Side-chain changes in a nanobody against a bacterial nucleotidyl transferase domain

The target, a bacterial polymerase nucleotidyl transferase domain-containing protein: MRRTDILNVLRQHLPMLRERFGVRELAVFGSTARDEASDRSDIDVLVTFETGAHVGFFKLAELKDFLEGALGMPVDLLTPASLHPRIRDRVLKEAVRAG

The starting nanobody, 124 residues long: QVQLVESGGGLVQAGDSLRLACAASGITSSDFVLGWFRQAPGKEREYIARIFMSVGSTYYADSVKGRYTISRDNAKNTAYLQMNSLKPEDTANYYCAALGYDISSLRTSLKRYWGQGTQVTVSS

This is the structural model for those sequences.
């Protein structure tokens, strides 16, 4: 999948992702954001949630499963807090938002 | 390292039942998912059922709802898939999968681990 195809799928589902999962922002990063992904690459997805949302293992697992079903590809799902501070700014700068 | 061992596959007739088991080892957190995918000849791999091992919450694909039941034994880190009223269309390789945190020096993410698969064949 090309970056634009991935972003279009994510954008199509954003209203439901906001309602069901409390997603505030969704972006791709890494090789997907650079449009360099291969068939074998995981899609790197960065997610932020609405203020006050309770986010734990169950919500992240369910969101990961939903995104993988929608994209037909493995998804590496991360929040800014799950990134080491040393790389966080670089990842946030390279990220390409779906919304 | 995470390892998954499936058992319980085989050849049965339409209308029969089978019970698959998936025993997980090497998982260091109580927060993990065990589940099942299947792949029929010439088809894409299908996510069919999973259970959150700590709380017991379940999911089923529409294709198996009402016929398959997933359950757990936390003491053994094992999930079971009870498959009832089997149809020839259920013939597939059934793969256990685990989902859990993978912690690295640069990030923490959820990682999926796969078993080797077990064949289920349903004859008419």
């Amino acid at each position: 999948m090309r970056r634009t195809d991935i972003l279009n799928v994510l954008r199509q589902h954003l209203p439901m992702l906001r309602e069901r999962f409390g997603v505030r922002e969704l972006a791709v990063f890494g090789s997907t954001a650079r449009d360099e992904a291969s068939d074998r690459s995981d899609i790197d997805v960065l997610v932020t949630f609405e203020t006050g949302a309770h986010v734990g293992f169950f919500k992240l697992a369910e969101l990961k499963d939903f995104l993988e079903g929608a994209l037909g590809m493995p998804v590496d799902l991360l929040t800014p807090a799950s990134l080491h501070p040393r790389i966080r700014d670089r990842v946030l700068k390279e990220a390409v938002r779906a919304g | 390292q995470v390892q998954l061992v499936e058992s319980g596959g085989g050849l049965v007739q339409a209308g029969d039942s089978l019970r698959l088991a998936c025993a997980a080892s090497g998982i260091t957190s109580s927060d993990f998912v065990l589940g099942w995918f299947r792949q029929a000849p010439g088809k894409e791999r299908e996510y069919i059922a999973r259970i959150f091992m700590s709380v017991g919450s379940t999911y089923y694909a529409d294709s198996v709802k009402g016929r398959y039941t997933i359950s757990r034994d936390n003491a053994k880190n094992t999930a079971y898939l009870q498959m009832n009223s089997l149809k020839p269309e259920d013939t597939a390789n059934y793969y256990c999968a685990a989902l859990g945190y993978d912690i690295s020096s640069l990030r923490t993410s959820l990682k999926r681990y796969w078993g080797q698969g077990t064949q289920v064949t349903v004859s008419s």

The site includes a target helix bearing Phe57, Phe58, Leu60, Ala61 and Lys64, against which all three binding loops (CDRs) of the nanobody pack. Target Glu62 and Asp65 on this helix form salt bridges with binder Arg50 and Arg112. CDR3 also reaches the target's strand residues Asp44, Asp76 and Leu78 and hydrogen-bonds to its backbone at Ser82 and His84.

All structures and binding outcomes here come from computation, not measurement. Numbering is sequential along each chain and follows no antibody scheme. Each variant changes binder residues in the reference, the best design so far, and is compared with it.

1. R50I/Y101E/T108P is predicted to bind much more weakly than the starting design. Binder Arg50 gives up the charge that pairs with target Glu62, and Tyr101 the ring that lies against target Phe57. Proline, which lacks a backbone NH, replaces a threonine bonded to target Ser82. No reliable pose emerges to separate these effects.

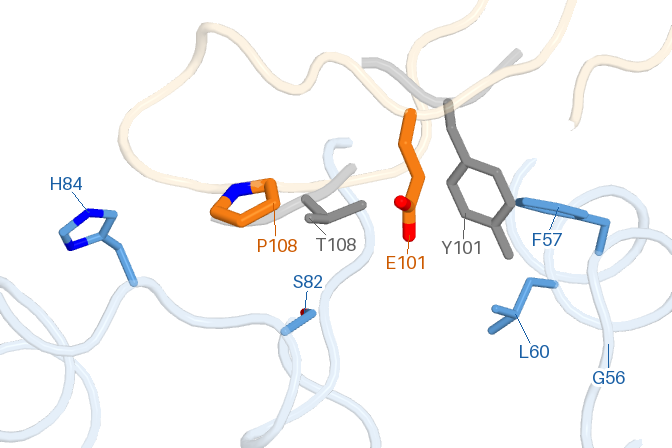
T108P and Y101E near target Phe57, Ser82 and His84, with old side chains gray, new ones orange and target residues blue. In every panel, a dashed line is a polar contact in that particular model; the discussion ignores those that don't recur across predictions.

2. S109I/L110Y gives a large predicted loss, and its placement is uncertain. In the reference, binder Ser109 hydrogen-bonds to target Asp76, while Leu110 sits among target Phe57, Leu60, Ala61 and Lys64. Isoleucine has no hydroxyl for that bond, and tyrosine may be too large for the leucine's space.

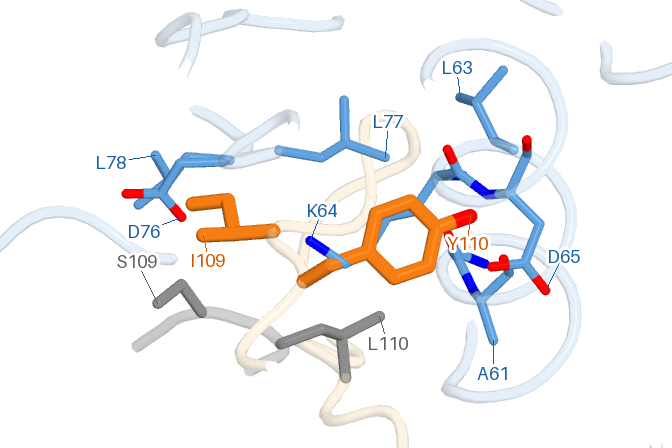
L110Y and S109I overlaid on the reference pose, near target Leu60, Lys64 and Asp76.

3. R50Y/L106M/S109Y is computed to be strongly unfavorable, with no dependable bound structure. Bulky rings replace the binder's polar partners for target Glu62 and Asp76. That plausibly matters more than the methionine, which could retain binder Leu106's backbone bond to target His84 and its packing against target Ile87.

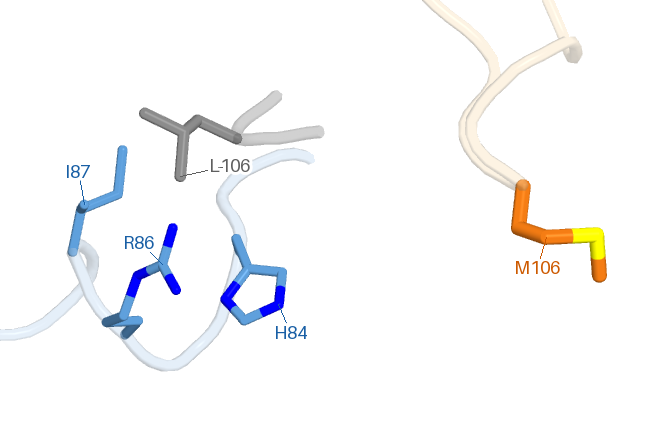
L106M overlaid on the reference pose, beside target His84, Arg86 and Ile87.

4. R107K/L110E is predicted to bind far more weakly and cannot be placed with confidence. Lysine keeps the charge with which binder Arg107 engages target Asp44 and Asp76. Glutamate is the likelier problem, since it would bring a carboxylate into the largely nonpolar patch around target Phe57 and Leu60.

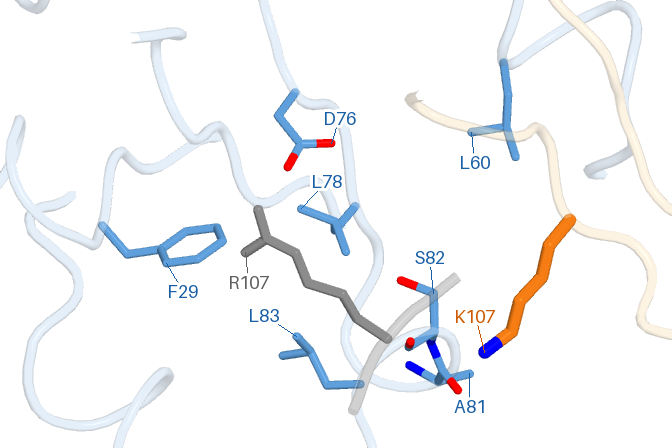
R107K overlaid on the reference pose, near target Phe29, Asp76 and Leu78.

5. D31E/G100A/L110I brings a predicted gain and becomes the reference. Binder Glu31 rests against target Phe57 and Ala100 grazes it, as their predecessors do, while Ile110 keeps all four of leucine's partners. The contacts do not explain the gain, though a closer fit or a less flexible CDR3 could contribute.

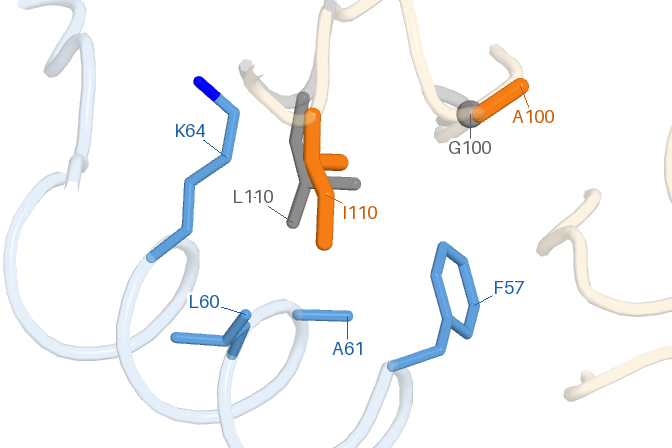
L110I and G100A beside target Phe57, Leu60, Ala61 and Lys64.

6. For F32W/L99W the predicted loss is large, and the pose is unreliable. In the reference, binder Phe32 only brushes target Phe57, and Leu99 leans on target Lys64. Two tryptophans may demand more room than the loops or the interface can offer.

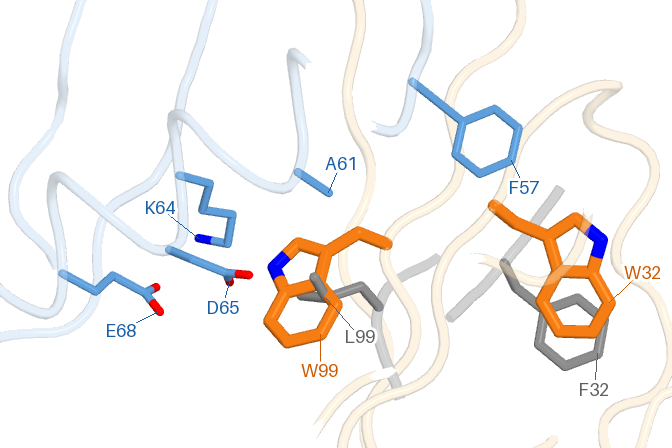
L99W and F32W near target Phe57, Lys64 and Asp65.

7. S105K/R107H is computed to be very unfavorable and yields no convincing complex. Histidine, shorter than arginine and mostly neutral, is unlikely to maintain the salt bridges to target Asp44 and Asp76. Lysine adds length and charge where binder Ser105 just reaches target His84. Either change could be responsible.

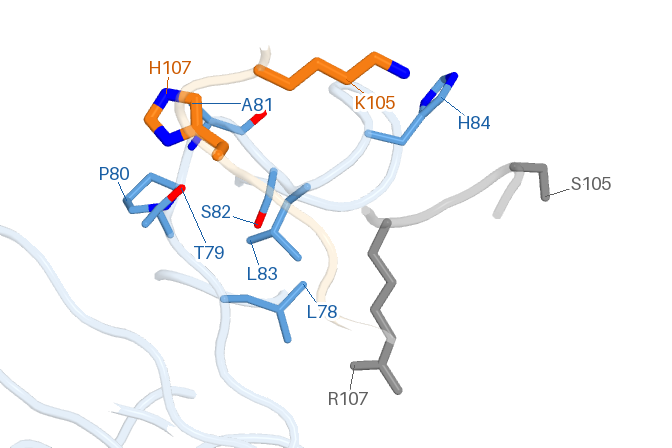
R107H and S105K overlaid on the reference pose, near target Leu78, Ser82 and His84.

8. S54F/R107N leaves predicted binding about the same and is not kept. Binder position 54 has no lasting target contact before or after. Asn107 loses both salt bridges but still packs against target Leu78 and Leu83, and it bonds to the backbone of target His84 as binder Leu106 loses its own bond there. These salt bridges therefore appear replaceable.

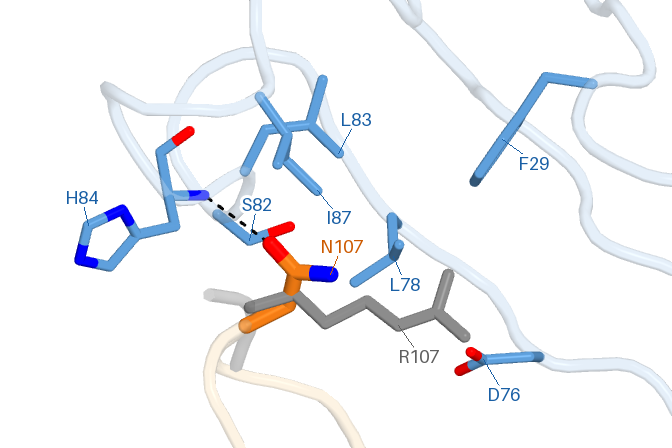
R107N among target Asp76, Leu78, Leu83 and His84.

9. F52Y/Y101R is predicted to bind more weakly. Binder Phe52 contacts target Phe57, Phe58, Ala61 and Glu62, whereas Tyr52 retains only Phe58. Binder Arg101 still meets target Phe57, but Arg50 switches its salt bridge from target Glu62 to Asp65. The added hydroxyl may displace the ring and disturb its neighbors.

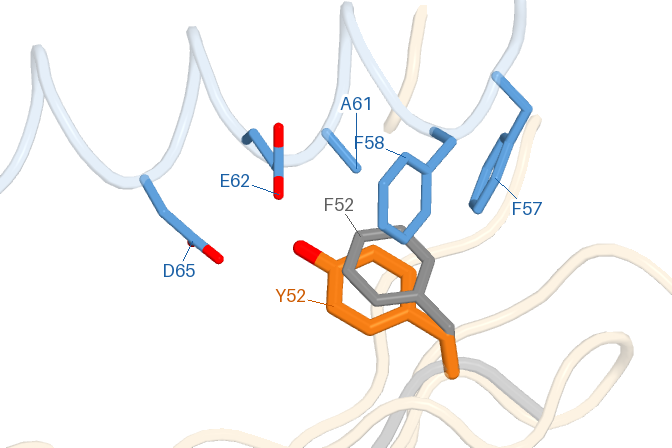
F52Y beside target Phe57, Phe58, Glu62 and Asp65.

10. A large predicted loss follows from L106P/S109P, with no trustworthy pose. Binder Leu106 makes a backbone hydrogen bond with target His84, and Ser109 bonds to target Asp76. Proline offers neither an amide hydrogen nor a hydroxyl, and two such rigid residues probably reshape CDR3.

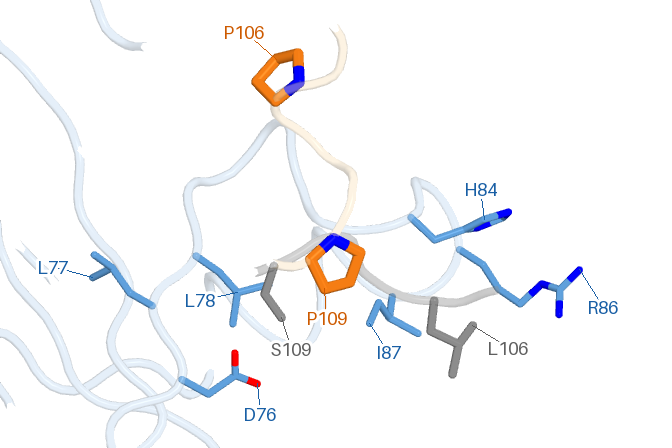
L106P and S109P overlaid on the reference pose, near target Asp76, His84 and Ile87.

11. F32M/I110M is computed to be unfavorable. Binder Met32 still grazes target Phe57, and Met110 meets the same four helix residues as isoleucine, so the contacts leave the result unexplained. A flexible, unbranched chain may fill the space at 110 less well.

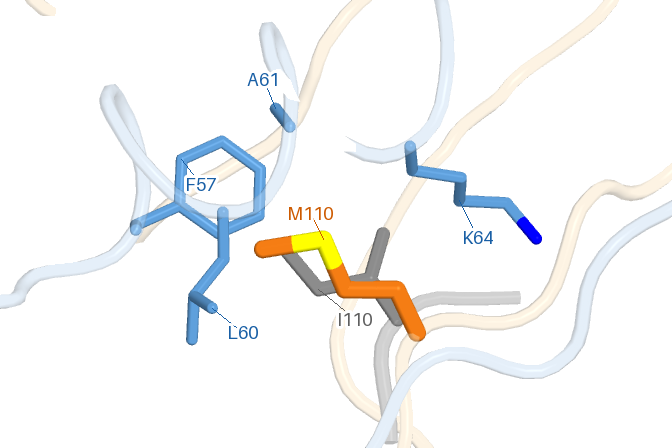
I110M against target Phe57, Leu60, Ala61 and Lys64.

12. L99I/T108P produces a predicted loss. The packing of binder residue 99 moves from target Lys64 to Phe57 and Ala61. Binder Pro108 loses both of threonine's hydrogen bonds to target Ser82 and makes only glancing contact, a plausible cost, although the isoleucine may share the blame.

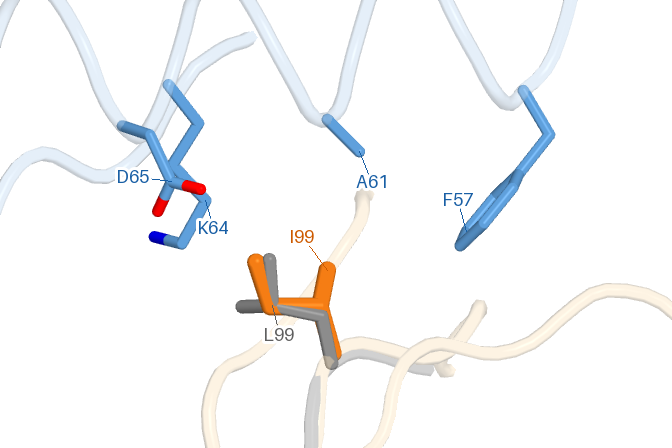
L99I near target Phe57, Ala61 and Lys64.

13. L99W/S105H is predicted to bind much more weakly. Binder Trp99 leaves target Lys64 and scarcely reaches Phe57, while His105 brushes target Ile87 instead of His84. Binder Tyr47 also loses its hydrogen bond and packing with target Asp65. Together with variant 6, this suggests that position 99 accommodates bulk poorly.

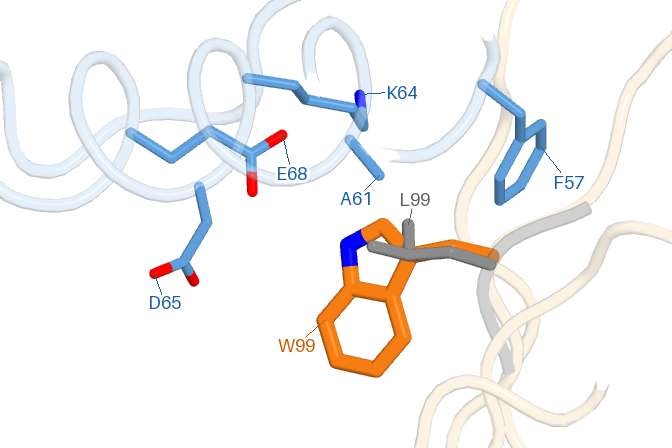
L99W near target Phe57, Lys64, Asp65 and Glu68.

14. F52G/L99D is computed to be favorable, and both changes enter the reference. Each new residue makes only faint contact with the target helix. Elsewhere, binder Val33 and Arg50 take over from Val55 against target Phe58, binder Arg107 trades target Leu83 for Phe29, and binder Tyr47 loses its hydrogen bond to target Asp65. Removing bulk may let the surfaces settle together differently, but neither change can be credited alone.

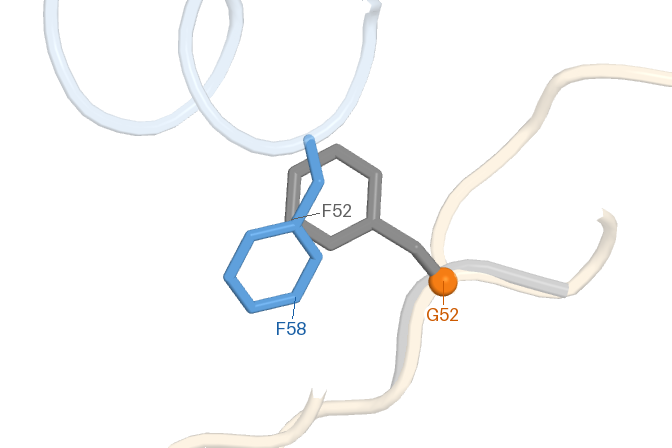
F52G beside target Phe58, with the old binder overlaid on the new pose.

15. S109R/I110D gives a large predicted loss, and no pose is well supported. Arginine might seem suited to target Asp76, but it is much longer than the serine bonded there. Aspartate would put a charge where binder Ile110 packs against target Phe57, Leu60 and Lys64, echoing the glutamate of variant 4.

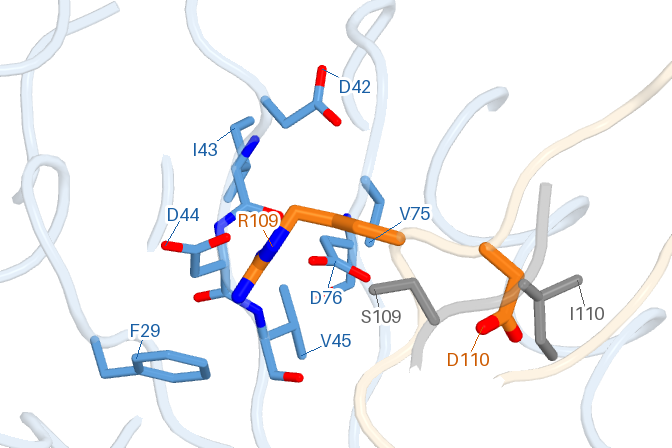
I110D and S109R overlaid on the reference pose, with target Phe29, Asp44 and Asp76.

16. D99I/S109N is predicted to bind far more weakly, and its position on the target is unresolved. Isoleucine restores nonpolar bulk where binder Asp99 skims target Phe57 and Ala61. Asparagine can donate hydrogen bonds, but perhaps not with the geometry that serine offers target Asp76.

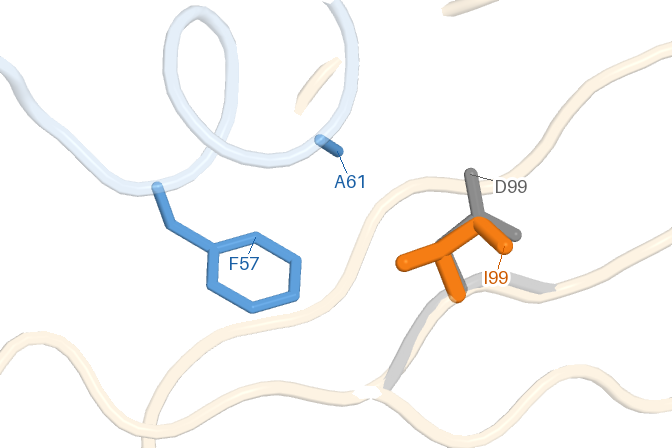
D99I overlaid on the reference pose, beside target Phe57 and Ala61.

17. S57E/S109G is computed to be unfavorable. Binder Glu57 packs against target Phe58 just as serine does, but Gly109 loses the hydrogen bond to target Asp76. New contacts, from binder Arg107 to target Ile87 and binder Ile110 to target Ala61, apparently do not compensate.

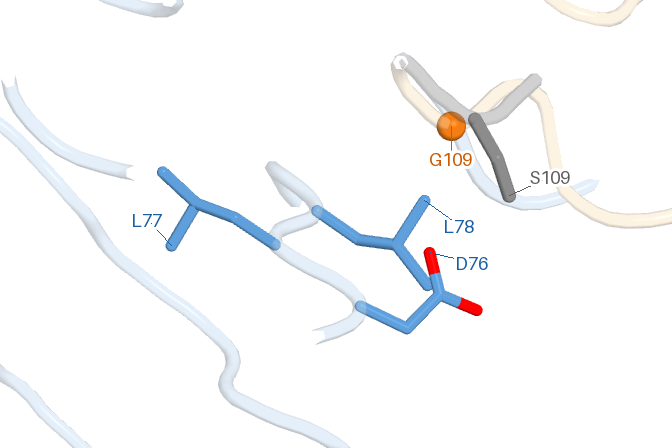
S109G beside target Asp76, Leu77 and Leu78.

18. F32M/S104G is predicted to bind more tightly and becomes the reference. Binder residue 32 still only grazes target Phe57, and residue 104 has no steady contact in either form, but binder Asp99 now packs against that ring. The benefit may be indirect, through loop shape. Since F32M also occurs in variant 11, the loss there more likely reflects I110M, though the backgrounds differ.

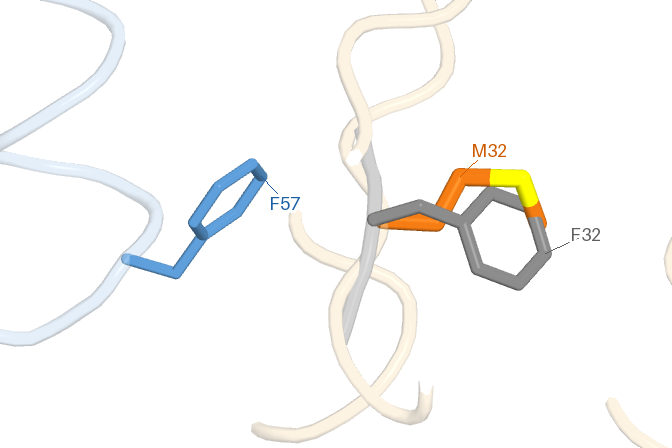
F32M beside target Phe57.

19. With R50N/A100L/T108S comes a large predicted loss. Binder Asn50 stays against target Phe58 but reduces the salt bridge with target Glu62 to a hydrogen bond. Binder Leu100 has no steady contact, and Ser108 loses the backbone bond to target Ser82. The nanobody also adopts a different pose, so these differences may be effects as well as causes.

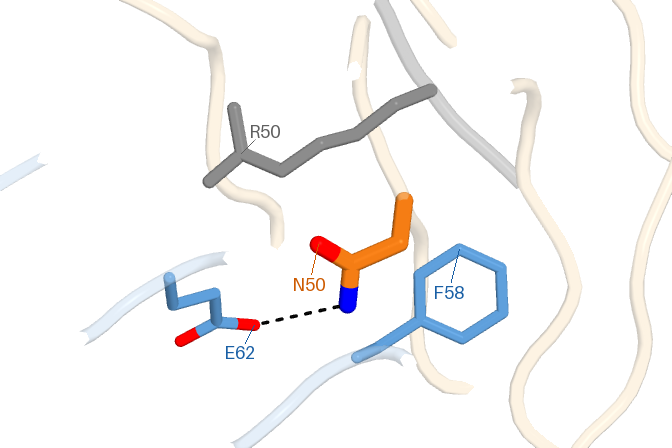
R50N beside target Phe58 and Glu62.

The best design overall is variant 18, which carries D31E/F32M/F52G/L99D/G100A/S104G/L110I. It is predicted to bind much more tightly than the starting nanobody, and its interface is modelled with confidence.

Its sequence: QVQLVESGGGLVQAGDSLRLACAASGITSSEMVLGWFRQAPGKEREYIARIGMSVGSTYYADSVKGRYTISRDNAKNTAYLQMNSLKPEDTANYYCAADAYDIGSLRTSIKRYWGQGTQVTVSS

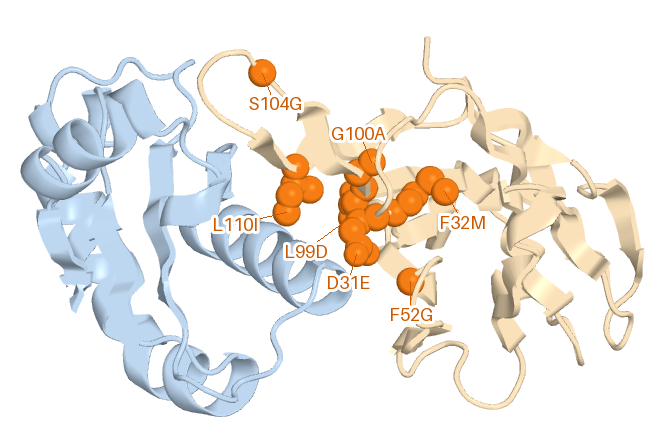
The whole final complex, with the target pale blue, the binder pale orange and side chains that differ from the start as orange spheres.

Along the target helix, the predictions favor close packing around two aromatic rings. Binder Glu31, Val33, Asp99 and Tyr101 surround target Phe57, while binder Val33, Arg50 and Ser57 meet target Phe58. Binder position 110 appears best served by a branched aliphatic residue, with isoleucine in the best design. Binder Arg50 and Arg112 supply positive partners for target Glu62 and Asp65.

Beyond the helix, the predictions favor a CDR3 that keeps the backbone bonds from Leu106 and Thr108 to target His84 and Ser82, with a small hydroxyl side chain at 109 for target Asp76. Every variant that replaces binder Ser109 shows a predicted loss. Binder Arg107 pairs with target Asp44 and Asp76, although asparagine appears tolerated there.

The computed results argue against acidic or aromatic residues at binder position 110, tryptophan at 99, replacement of Arg50, and proline at 106, 108 or 109. Glycine at 52 together with aspartate at 99 fares better than the original hydrophobic pair. Because every variant combines changes, each single-position preference remains an inference.